# Designing a minibinder against Pseudomonas lysozyme

Target, a lysozyme from Pseudomonas: MTYTLSKHGLSAIKASEGCKLSAYQDSAGIWTIGYGTTGKVNGQSINRGMAIDEECAERLLRTSLLTFEKDVNRLVKFIGLTQNQYDALVSLIYNIGTTNFSQSTLLKELNKGNVLQAAEQFLAWCKLTDAKTRQKITSAGLLNRRRLERELFLL

Starting binder: KIRLFLRLYLILVEEIKDLPEDESEGARVSIEKFFKFMVKLFKGEEITEEDIEEMLELARRRGFSEEEIEELERVLEEFREEQEEIRRRQ

This is the structural model for those sequences.
């Protein structure tokens, strides 16, 4: 069965990413706008001084989400996937990327039918590299996002 | 614990889902307040006592019992305390 992201799932991702209507550089120096959009907007590279409205930001988000929706549909072999589970997975993959998701214990457990074990694996994706120490540290924000995604997955 | 917070979120999103845009102004304001809190929570930004009170008010207006409000307050304070604990350890 092929799923698409629900309105509730889209709202959760919007909340998780936050929205900035003026271009800014993220922690890696990458020009970013809207709900985490990078690259180009209407053929123009994102750079200093670019501004968009909320409607444009949502369109950009929906466009980028199509790729991740396809990847979840392709990679998840578990037959019993619910809409809530799908939404949680799309939110996760948008944040951690398709490569990390494809290699995750979460996906392996889910494809074996181990739903509860897969749910616990959301919490594994809560680390980022501290720029000062170069060590992986727990991000409180990521941990809270993973907890919400896990609870949605278990509904 | 986080289930009460998720329940409030789902109620607010459902309010907007079925209303015409021009009739949903109060619901839109409520969800915007919730999204501001979620951004703080997911980015690890400081959660203030005012933020918590605002979330509790949203829940009261949606019929959460006083017992549920107490539990929600505890959950929200635990988010705040956990952020401080993680920050201190790092």
């Amino acid at each position: 069965m092929t799923y698409t992201l629900s309105k509730h799932g889209l709202s959760a991702i919007k909340a998780s990413e936050g929205c900035k209507l003026s271009a800014y550089q993220d922690s890696a120096g990458i020009w970013t706008i809207g709900y985490g959009t990078t690259g180009k907007v209407n053929g123009q590279s994102i750079n200093r001084g670019m501004a968009i409205d909320e409607e444009c930001a949502e369109r950009l988000l929906r466009t980028s989400l199509l790729t991740f929706e396809k990847d979840v549909n392709r990679l998840v072999k578990f037959i019993g996937l619910t809409q809530n589970q799908y939404d949680a997975l799309v939110s996760l993959i948008y944040n951690i990327g398709t490569t990390n998701f494809s290699q995750s214990t979460l996906l392996k457990e889910l494809n074996k039918g181990n739903v509860l074990q897969a749910a616990e694996q959301f919490l594994a994706w809560c680390k980022l590299t501290d720029a000062k120490t170069r060590q992986k540290i727990t991000s409180a924000g990521l941990l809270n996002r993973r907890r919400l995604e896990r609870e949605l997955f278990l509904l | 614990k986080i289930r009460l917070f998720l329940r409030l979120y789902l109620i607010l999103v459902e309010e907007i889902k079925d209303l015409p845009e021009d009739e949903s102004e109060g619901a839109r304001v409520s969800i915007e307040k919730f999204f501001k809190f979620m951004v703080k929570l997911f980015k690890g930004e400081e959660i203030t006592e005012e933020d918590i009170e605002e979330m509790l008010e949203l829940a009261r207006r949606r019929g959460f019992s006083e017992e549920e409000i107490e539990e929600l307050e505890r959950v929200l304070e635990e988010f705040r305390e956990e952020q401080e604990e993680i920050r201190r350890r790092q």

Every structure and outcome here reflects a computational prediction of the interface, not a laboratory measurement.

## Helices 1 and 4 and the N-terminal loop

Does the L6Y mutant improve predicted binding over the starting design, the first baseline? No, it is a regression. In helix 1, the binder's Leu6 lies against the target's Leu148, Glu151 and Leu155. With tyrosine, no reliable bound structure emerges, perhaps because the ring is too bulky for this spot.

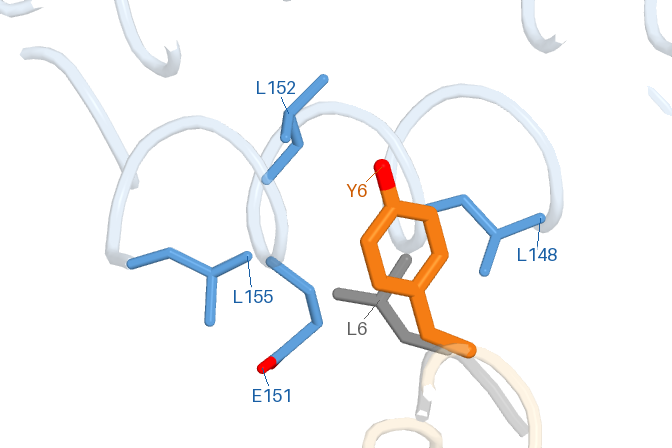
L6Y near the target's Leu148, Glu151 and Leu155, with the old side chain gray, the new one orange and target residues blue. The close-ups each come from a single predicted structure, whose polar contacts are dashed; the text counts only contacts that most of the models share.

Does L10F/E82D tend to improve or spoil predicted binding? It improves it, and this mutant becomes the baseline. Binder Leu10 only grazes the target's His8 and Leu155, whereas phenylalanine rests against both. In helix 4, Asp82 keeps the salt bridge that glutamate makes with target Arg147. Fuller packing may help, but neither mutation can be credited alone.

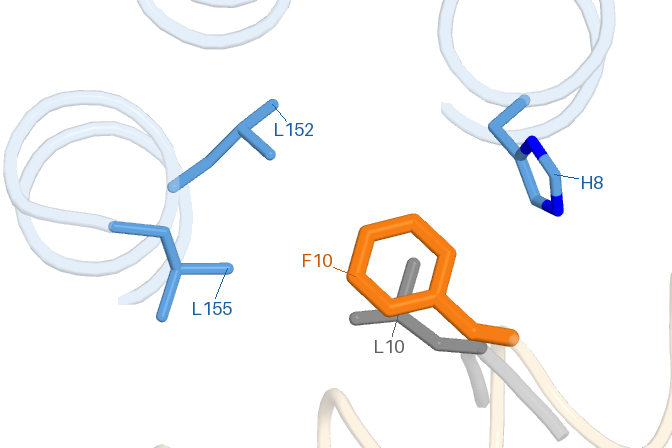
L10F beside the target's His8, Leu152 and Leu155.

How does I2F affect the modelled bound state? It destabilises it, so the baseline stays. Ile2, in the binder's N-terminal loop, contacts the target's Leu148 and Glu151. The mutant yields no dependable pose, leaving no contacts to explain why phenylalanine fares poorly in this sequence.

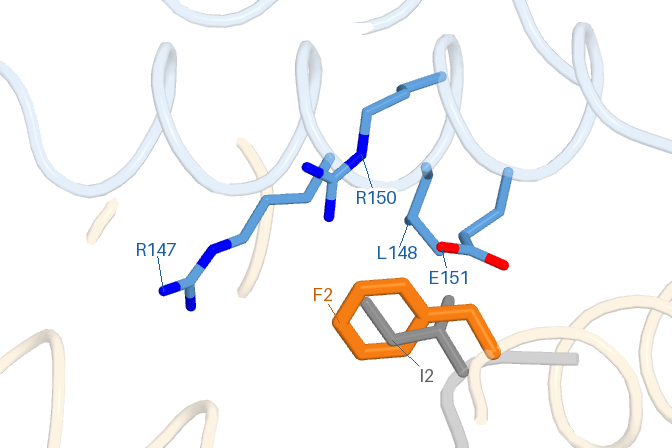
I2F near the target's Arg147, Leu148 and Glu151.

Is the E14D mutant predicted to bind worse than the baseline? No, it binds better and is carried forward. Both acids hydrogen-bond from helix 1 to the target's His8, and aspartate even gives up some packing against it. The contacts do not explain the gain, though a shorter side chain may lose less freedom on binding.

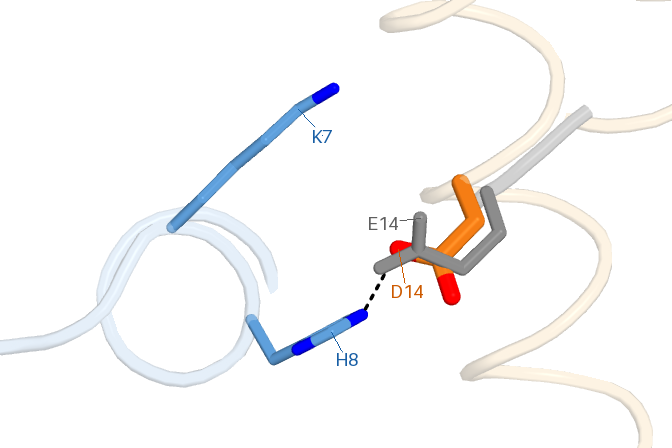
E14D beside the target's Lys7 and His8.

What is the verdict on Q83T? Favourable: predicted binding improves, and the mutation is kept. Gln83 in binder helix 4 leans on the target's Ala140, while threonine hydrogen-bonds to target Asn144. The binder's Phe79 also gains contact with target Asn144 and Leu148, although its Ile2 loses Leu148. The short polar side chain may let helix 4 sit more snugly.

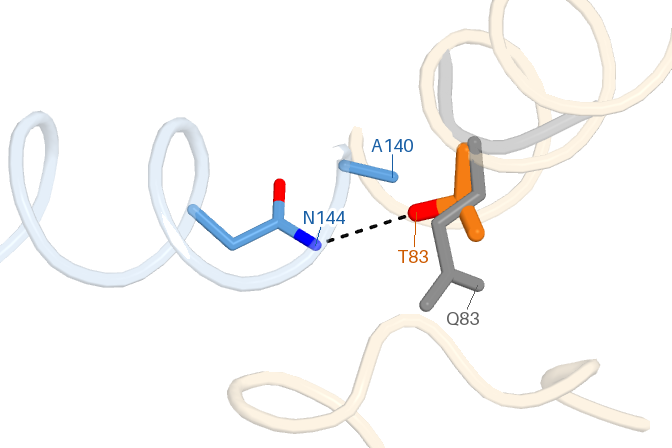
Q83T with the target's Ala140 and Asn144.

Does R3K represent an improvement in predicted binding? No, it is neither better nor worse, and arginine stays. The binder's Arg3 forms a salt bridge with target Glu151 and touches Leu155. Lysine merely rests against Glu151, suggesting that the bridge contributes little.

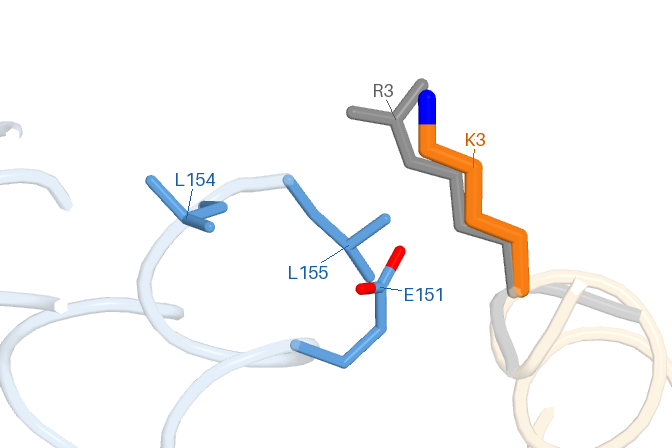
R3K near the target's Glu151, Leu154 and Leu155.

Is F5H expected to help or harm binding? It harms it greatly and is dropped. Both rings reach from helix 1 to the target's Leu148, and binder Phe42 even gains a contact with target Ala15. The likely problem is chemistry: polar histidine is a poor substitute for phenylalanine against a hydrophobic leucine.

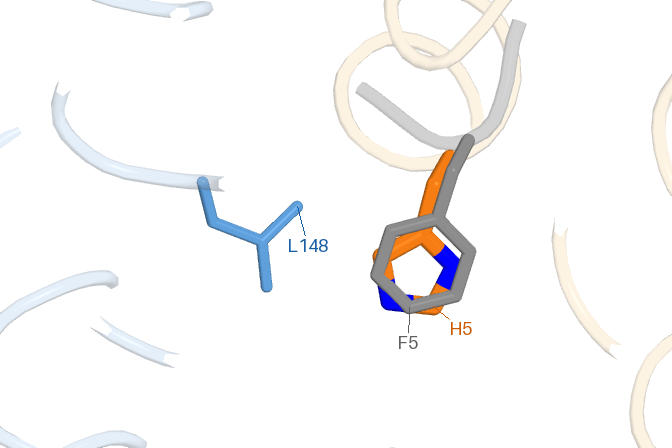
F5H against the target's Leu148.

## Helix 2 and the helices around it

What does K43W do to the modelled bound state? It destabilises it, so lysine stays. Lys43 in binder helix 2 only brushes the target's Gly141, and tryptophan adds just a faint contact with Ser16. Elsewhere, binder Asp14 gains a salt bridge to target Lys7, while binder Phe79 loses target Asn144. The large ring seems to find little to cover and may disturb nearby packing.

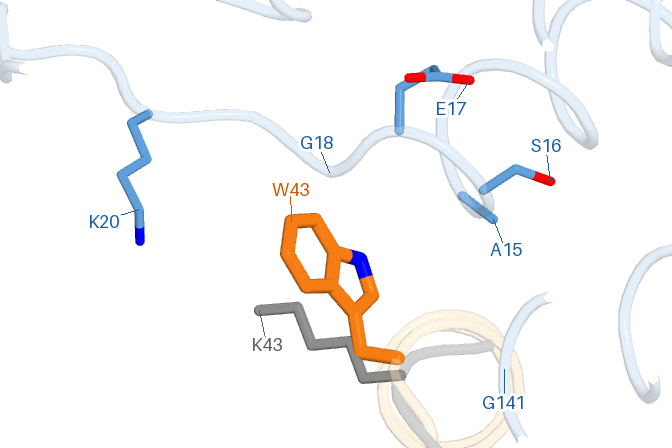
K43W near the target's Ala15, Ser16 and Gly141.

Does the Y9L/D82W mutant bind worse than the baseline in the prediction? Yes, and it is discarded. The binder's Tyr9 hydrogen-bonds to the backbone of target His8 and Ala12 and also touches Ser11, whereas leucine only contacts Ala12. Trp82 trades the salt bridge with target Arg147 for packing on Leu143, and binder Phe79 loses its contacts with target Asn144 and Leu148. Both mutations remove polar interactions, so either could be responsible.

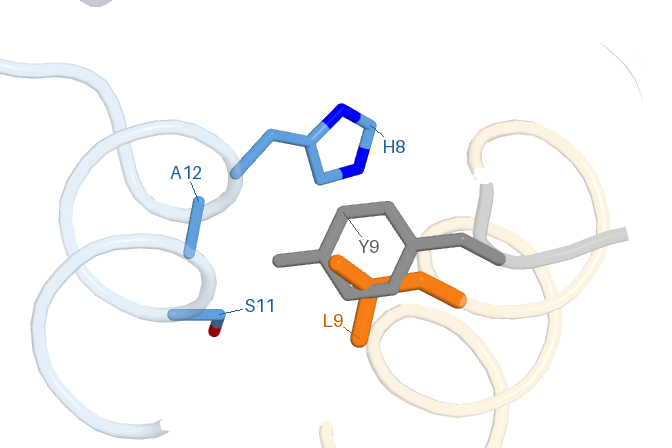
Y9L beside the target's His8, Ser11 and Ala12.

Where does I31Y come out? Ahead: predicted binding improves, giving a new baseline. Ile31 in helix 2 has no lasting contact with the target, but the longer tyrosine hydrogen-bonds to its Ser11. The binder's Tyr9, Phe10 and Phe35 also gain contacts with the target's Ser11, Leu152 and Lys14, respectively. The benefit may come from the ring's reach as well as its hydroxyl.

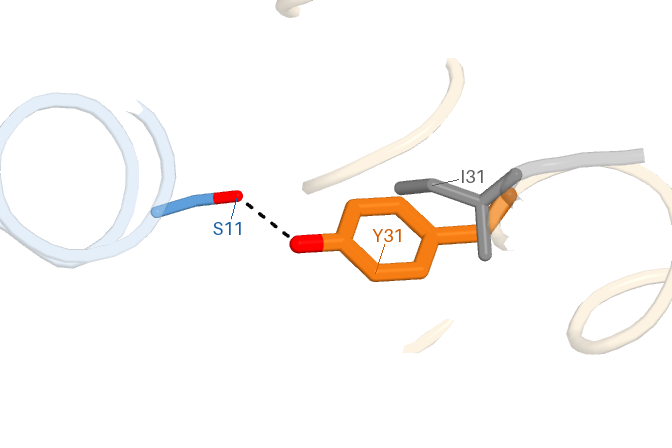
I31Y with the target's Ser11.

## The N-terminal segment and positions off the interface

Does K1E/I2F/Y9H/K17E improve predicted binding? Yes, and all four mutations are carried forward. Binder residue 1, previously without steady contact, now makes a backbone hydrogen bond to target Glu151. Phe2 covers the target's Arg147, Leu148 and Glu151, where isoleucine touches only Glu151. His9 gives up tyrosine's hydrogen bonds to the target backbone but keeps the one to Ser11.

Binder Glu17 replaces a positive charge beside the target's Lys7 with a negative one, and binder Asp14 gains a salt bridge to that lysine. Better charge pairing is plausible, but no mutation is isolated. Since I2F fared worse alone on an earlier baseline, its effect may depend on its surroundings.

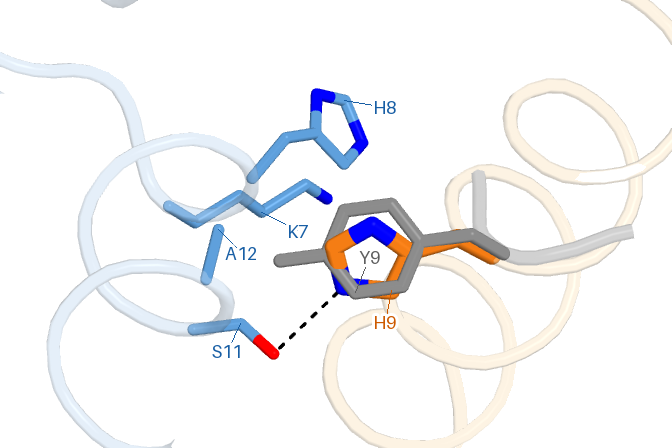
Y9H near the target's Lys7, His8, Ser11 and Ala12.

Would F2I/F10L tend to strengthen or weaken predicted binding? It seems to do neither, and both phenylalanines stay. Returning to the starting residues costs binder position 2 its contacts with target Arg147 and Leu148, and position 10 its contact with target Leu152. The salt bridge from binder Asp14 to target Lys7 also disappears. Apparently the two rings are not essential on this baseline.

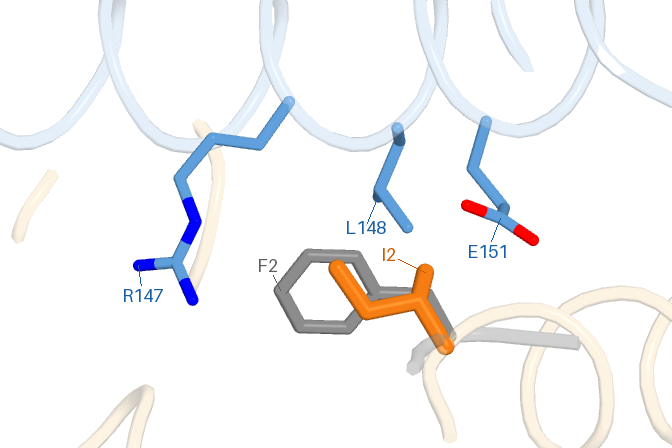
F2I beside the target's Arg147, Leu148 and Glu151.

How does L19A/V75A affect the predicted complex? It stabilises it, and the mutant becomes the baseline. Neither binder position, 19 in a loop or 75 in helix 4, touches the target steadily before or after. Elsewhere, binder Arg3 gains a backbone hydrogen bond to target Glu151, and binder Leu6 and Tyr31 settle against target Leu148 and Ser11, while binder Phe42 loses target Asn144. The effect is presumably indirect, perhaps a shift in how the helices sit together.

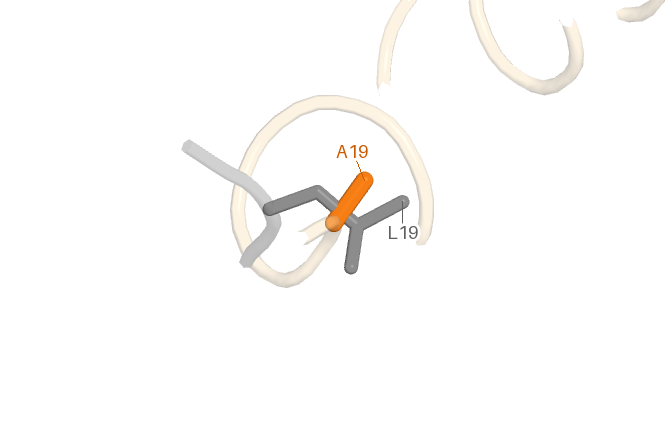
L19A, with no target residue close enough to be drawn.

## The contact faces of helices 1 and 2

Is the K43M mutant expected to bind worse than the baseline? No, it binds about the same, and lysine is retained. Methionine only skims the target's Ala15, Ser16 and Gly141, much as lysine skims Gly141. This peripheral position seems to accept a flexible chain, charged or not, more readily than tryptophan.

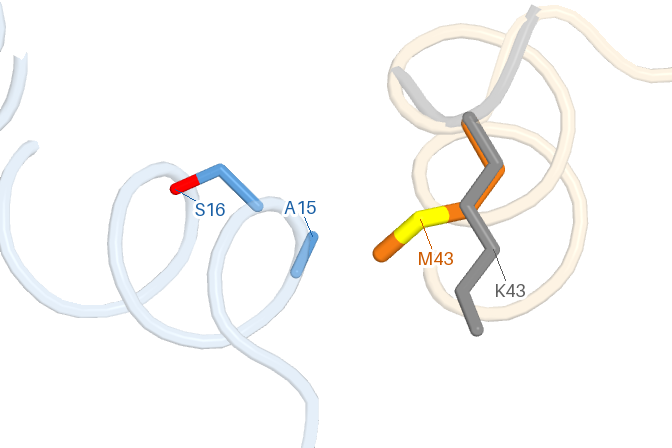
K43M near the target's Ala15 and Ser16.

What is the verdict on L6I/Y31F? Neutral: predicted binding is unchanged, as is the baseline. Binder Ile6 keeps leucine's contacts with target Glu151 and Leu152 and exchanges Leu148 for Leu155. Phe31 loses the hydrogen bond to target Ser11 and hardly reaches it. Unless the mutations offset each other, that bond is dispensable, and position 6 accepts either leucine-sized side chain.

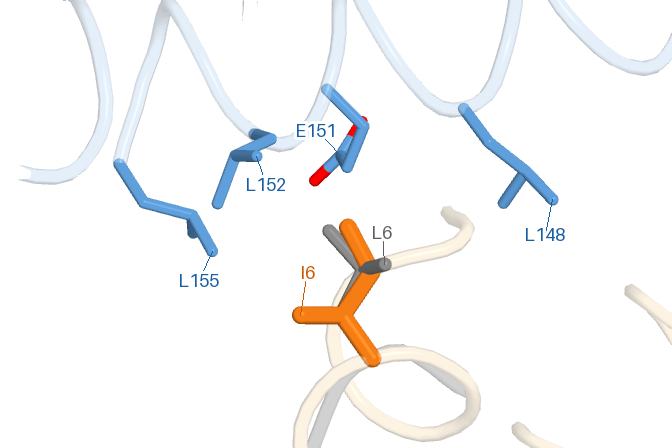
L6I among the target's Leu148, Glu151, Leu152 and Leu155.

Does F42N bring an improvement in modelled binding? No, nor a regression, and phenylalanine stays. Binder Phe42 spans the target's Ala15, Ser16, Arg145 and Leu148, while asparagine touches only Ser16. Binder Met38 picks up contact with target Leu148, which may compensate, but the contacts do not fully explain this tolerance.

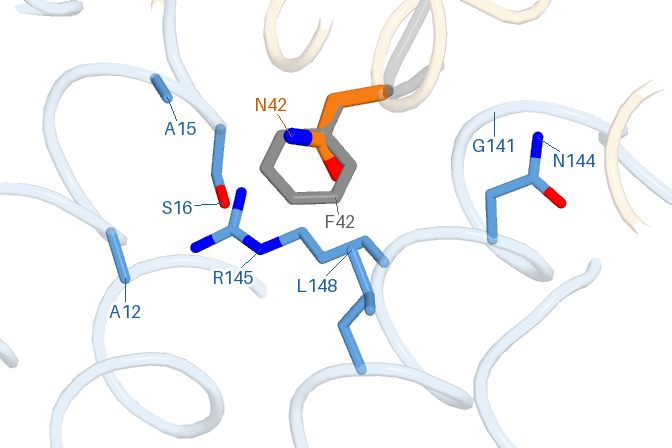
F42N near the target's Ala15, Ser16, Arg145 and Leu148.

Does E17R/F35R tend to improve or spoil predicted binding? It spoils it and is not kept. Binder Glu17 forms a salt bridge with target Lys7, whereas arginine puts like charges together. Binder Phe35 lies against the target's Lys14 and Ala15, but Arg35 finds no steady partner. The hydrogen bonds from binder His9 and Tyr31 to target Ser11 vanish too. Repulsion and lost packing are both plausible causes, and this mutant cannot separate them.

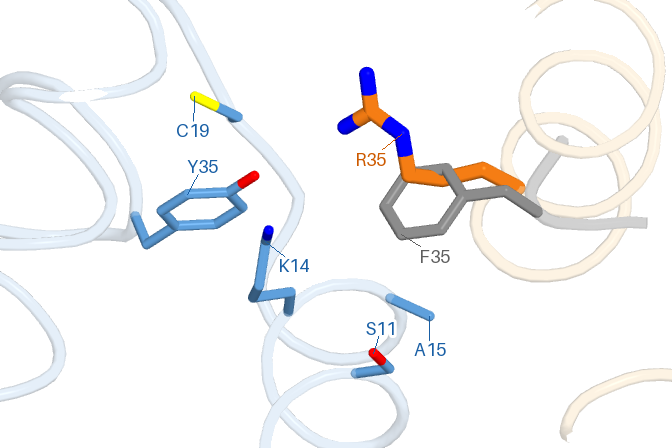
F35R near the target's Ser11, Lys14 and Ala15.

## What the target wants from a binder

The best design carries K1E/I2F/Y9H/L10F/E14D/K17E/L19A/I31Y/V75A/E82D/Q83T. It has a confidently modelled interface and is predicted to bind far better than the starting design.

Final binder: EFRLFLRLHFILVDEIEDAPEDESEGARVSYEKFFKFMVKLFKGEEITEEDIEEMLELARRRGFSEEEIEELERALEEFREDTEEIRRRQ

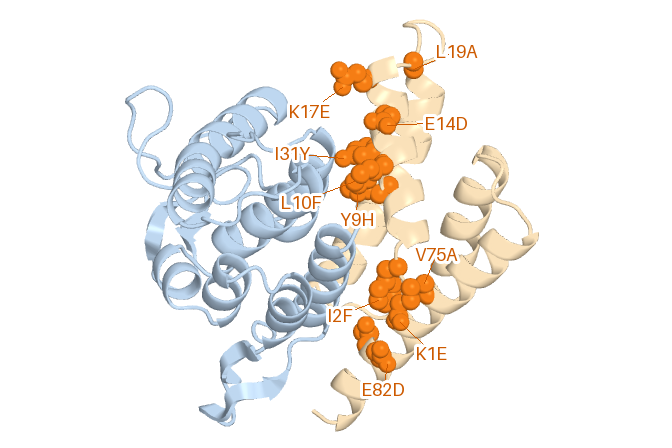
The final complex, with the target pale blue, the binder pale orange and side chains that differ from the start as orange spheres.

The predictions favor hydrophobic cover for the target's Leu148 and Leu152, with phenylalanine at binder position 5 and a leucine-sized side chain at 6. Around the target's Lys7, His8 and Ser11, they favor aspartate at binder position 14 and a ring at 31. Glutamate at 17, a hydrogen-bonding ring at 9 and phenylalanine at 35 also fit, though these are tested only in combinations. On helix 4, they favor threonine at 83 for target Asn144 and, less certainly, an acid at 82 for target Arg147.

Binder positions 3 and 42 appear more forgiving than their contacts suggest, as do 2 and 10 when changed together, while positions away from the interface can still matter. The predictions argue most strongly against histidine at 5, and also against tyrosine at 6, tryptophan at 43, and combinations that strip polar contacts or place a positive charge beside the target's Lys7.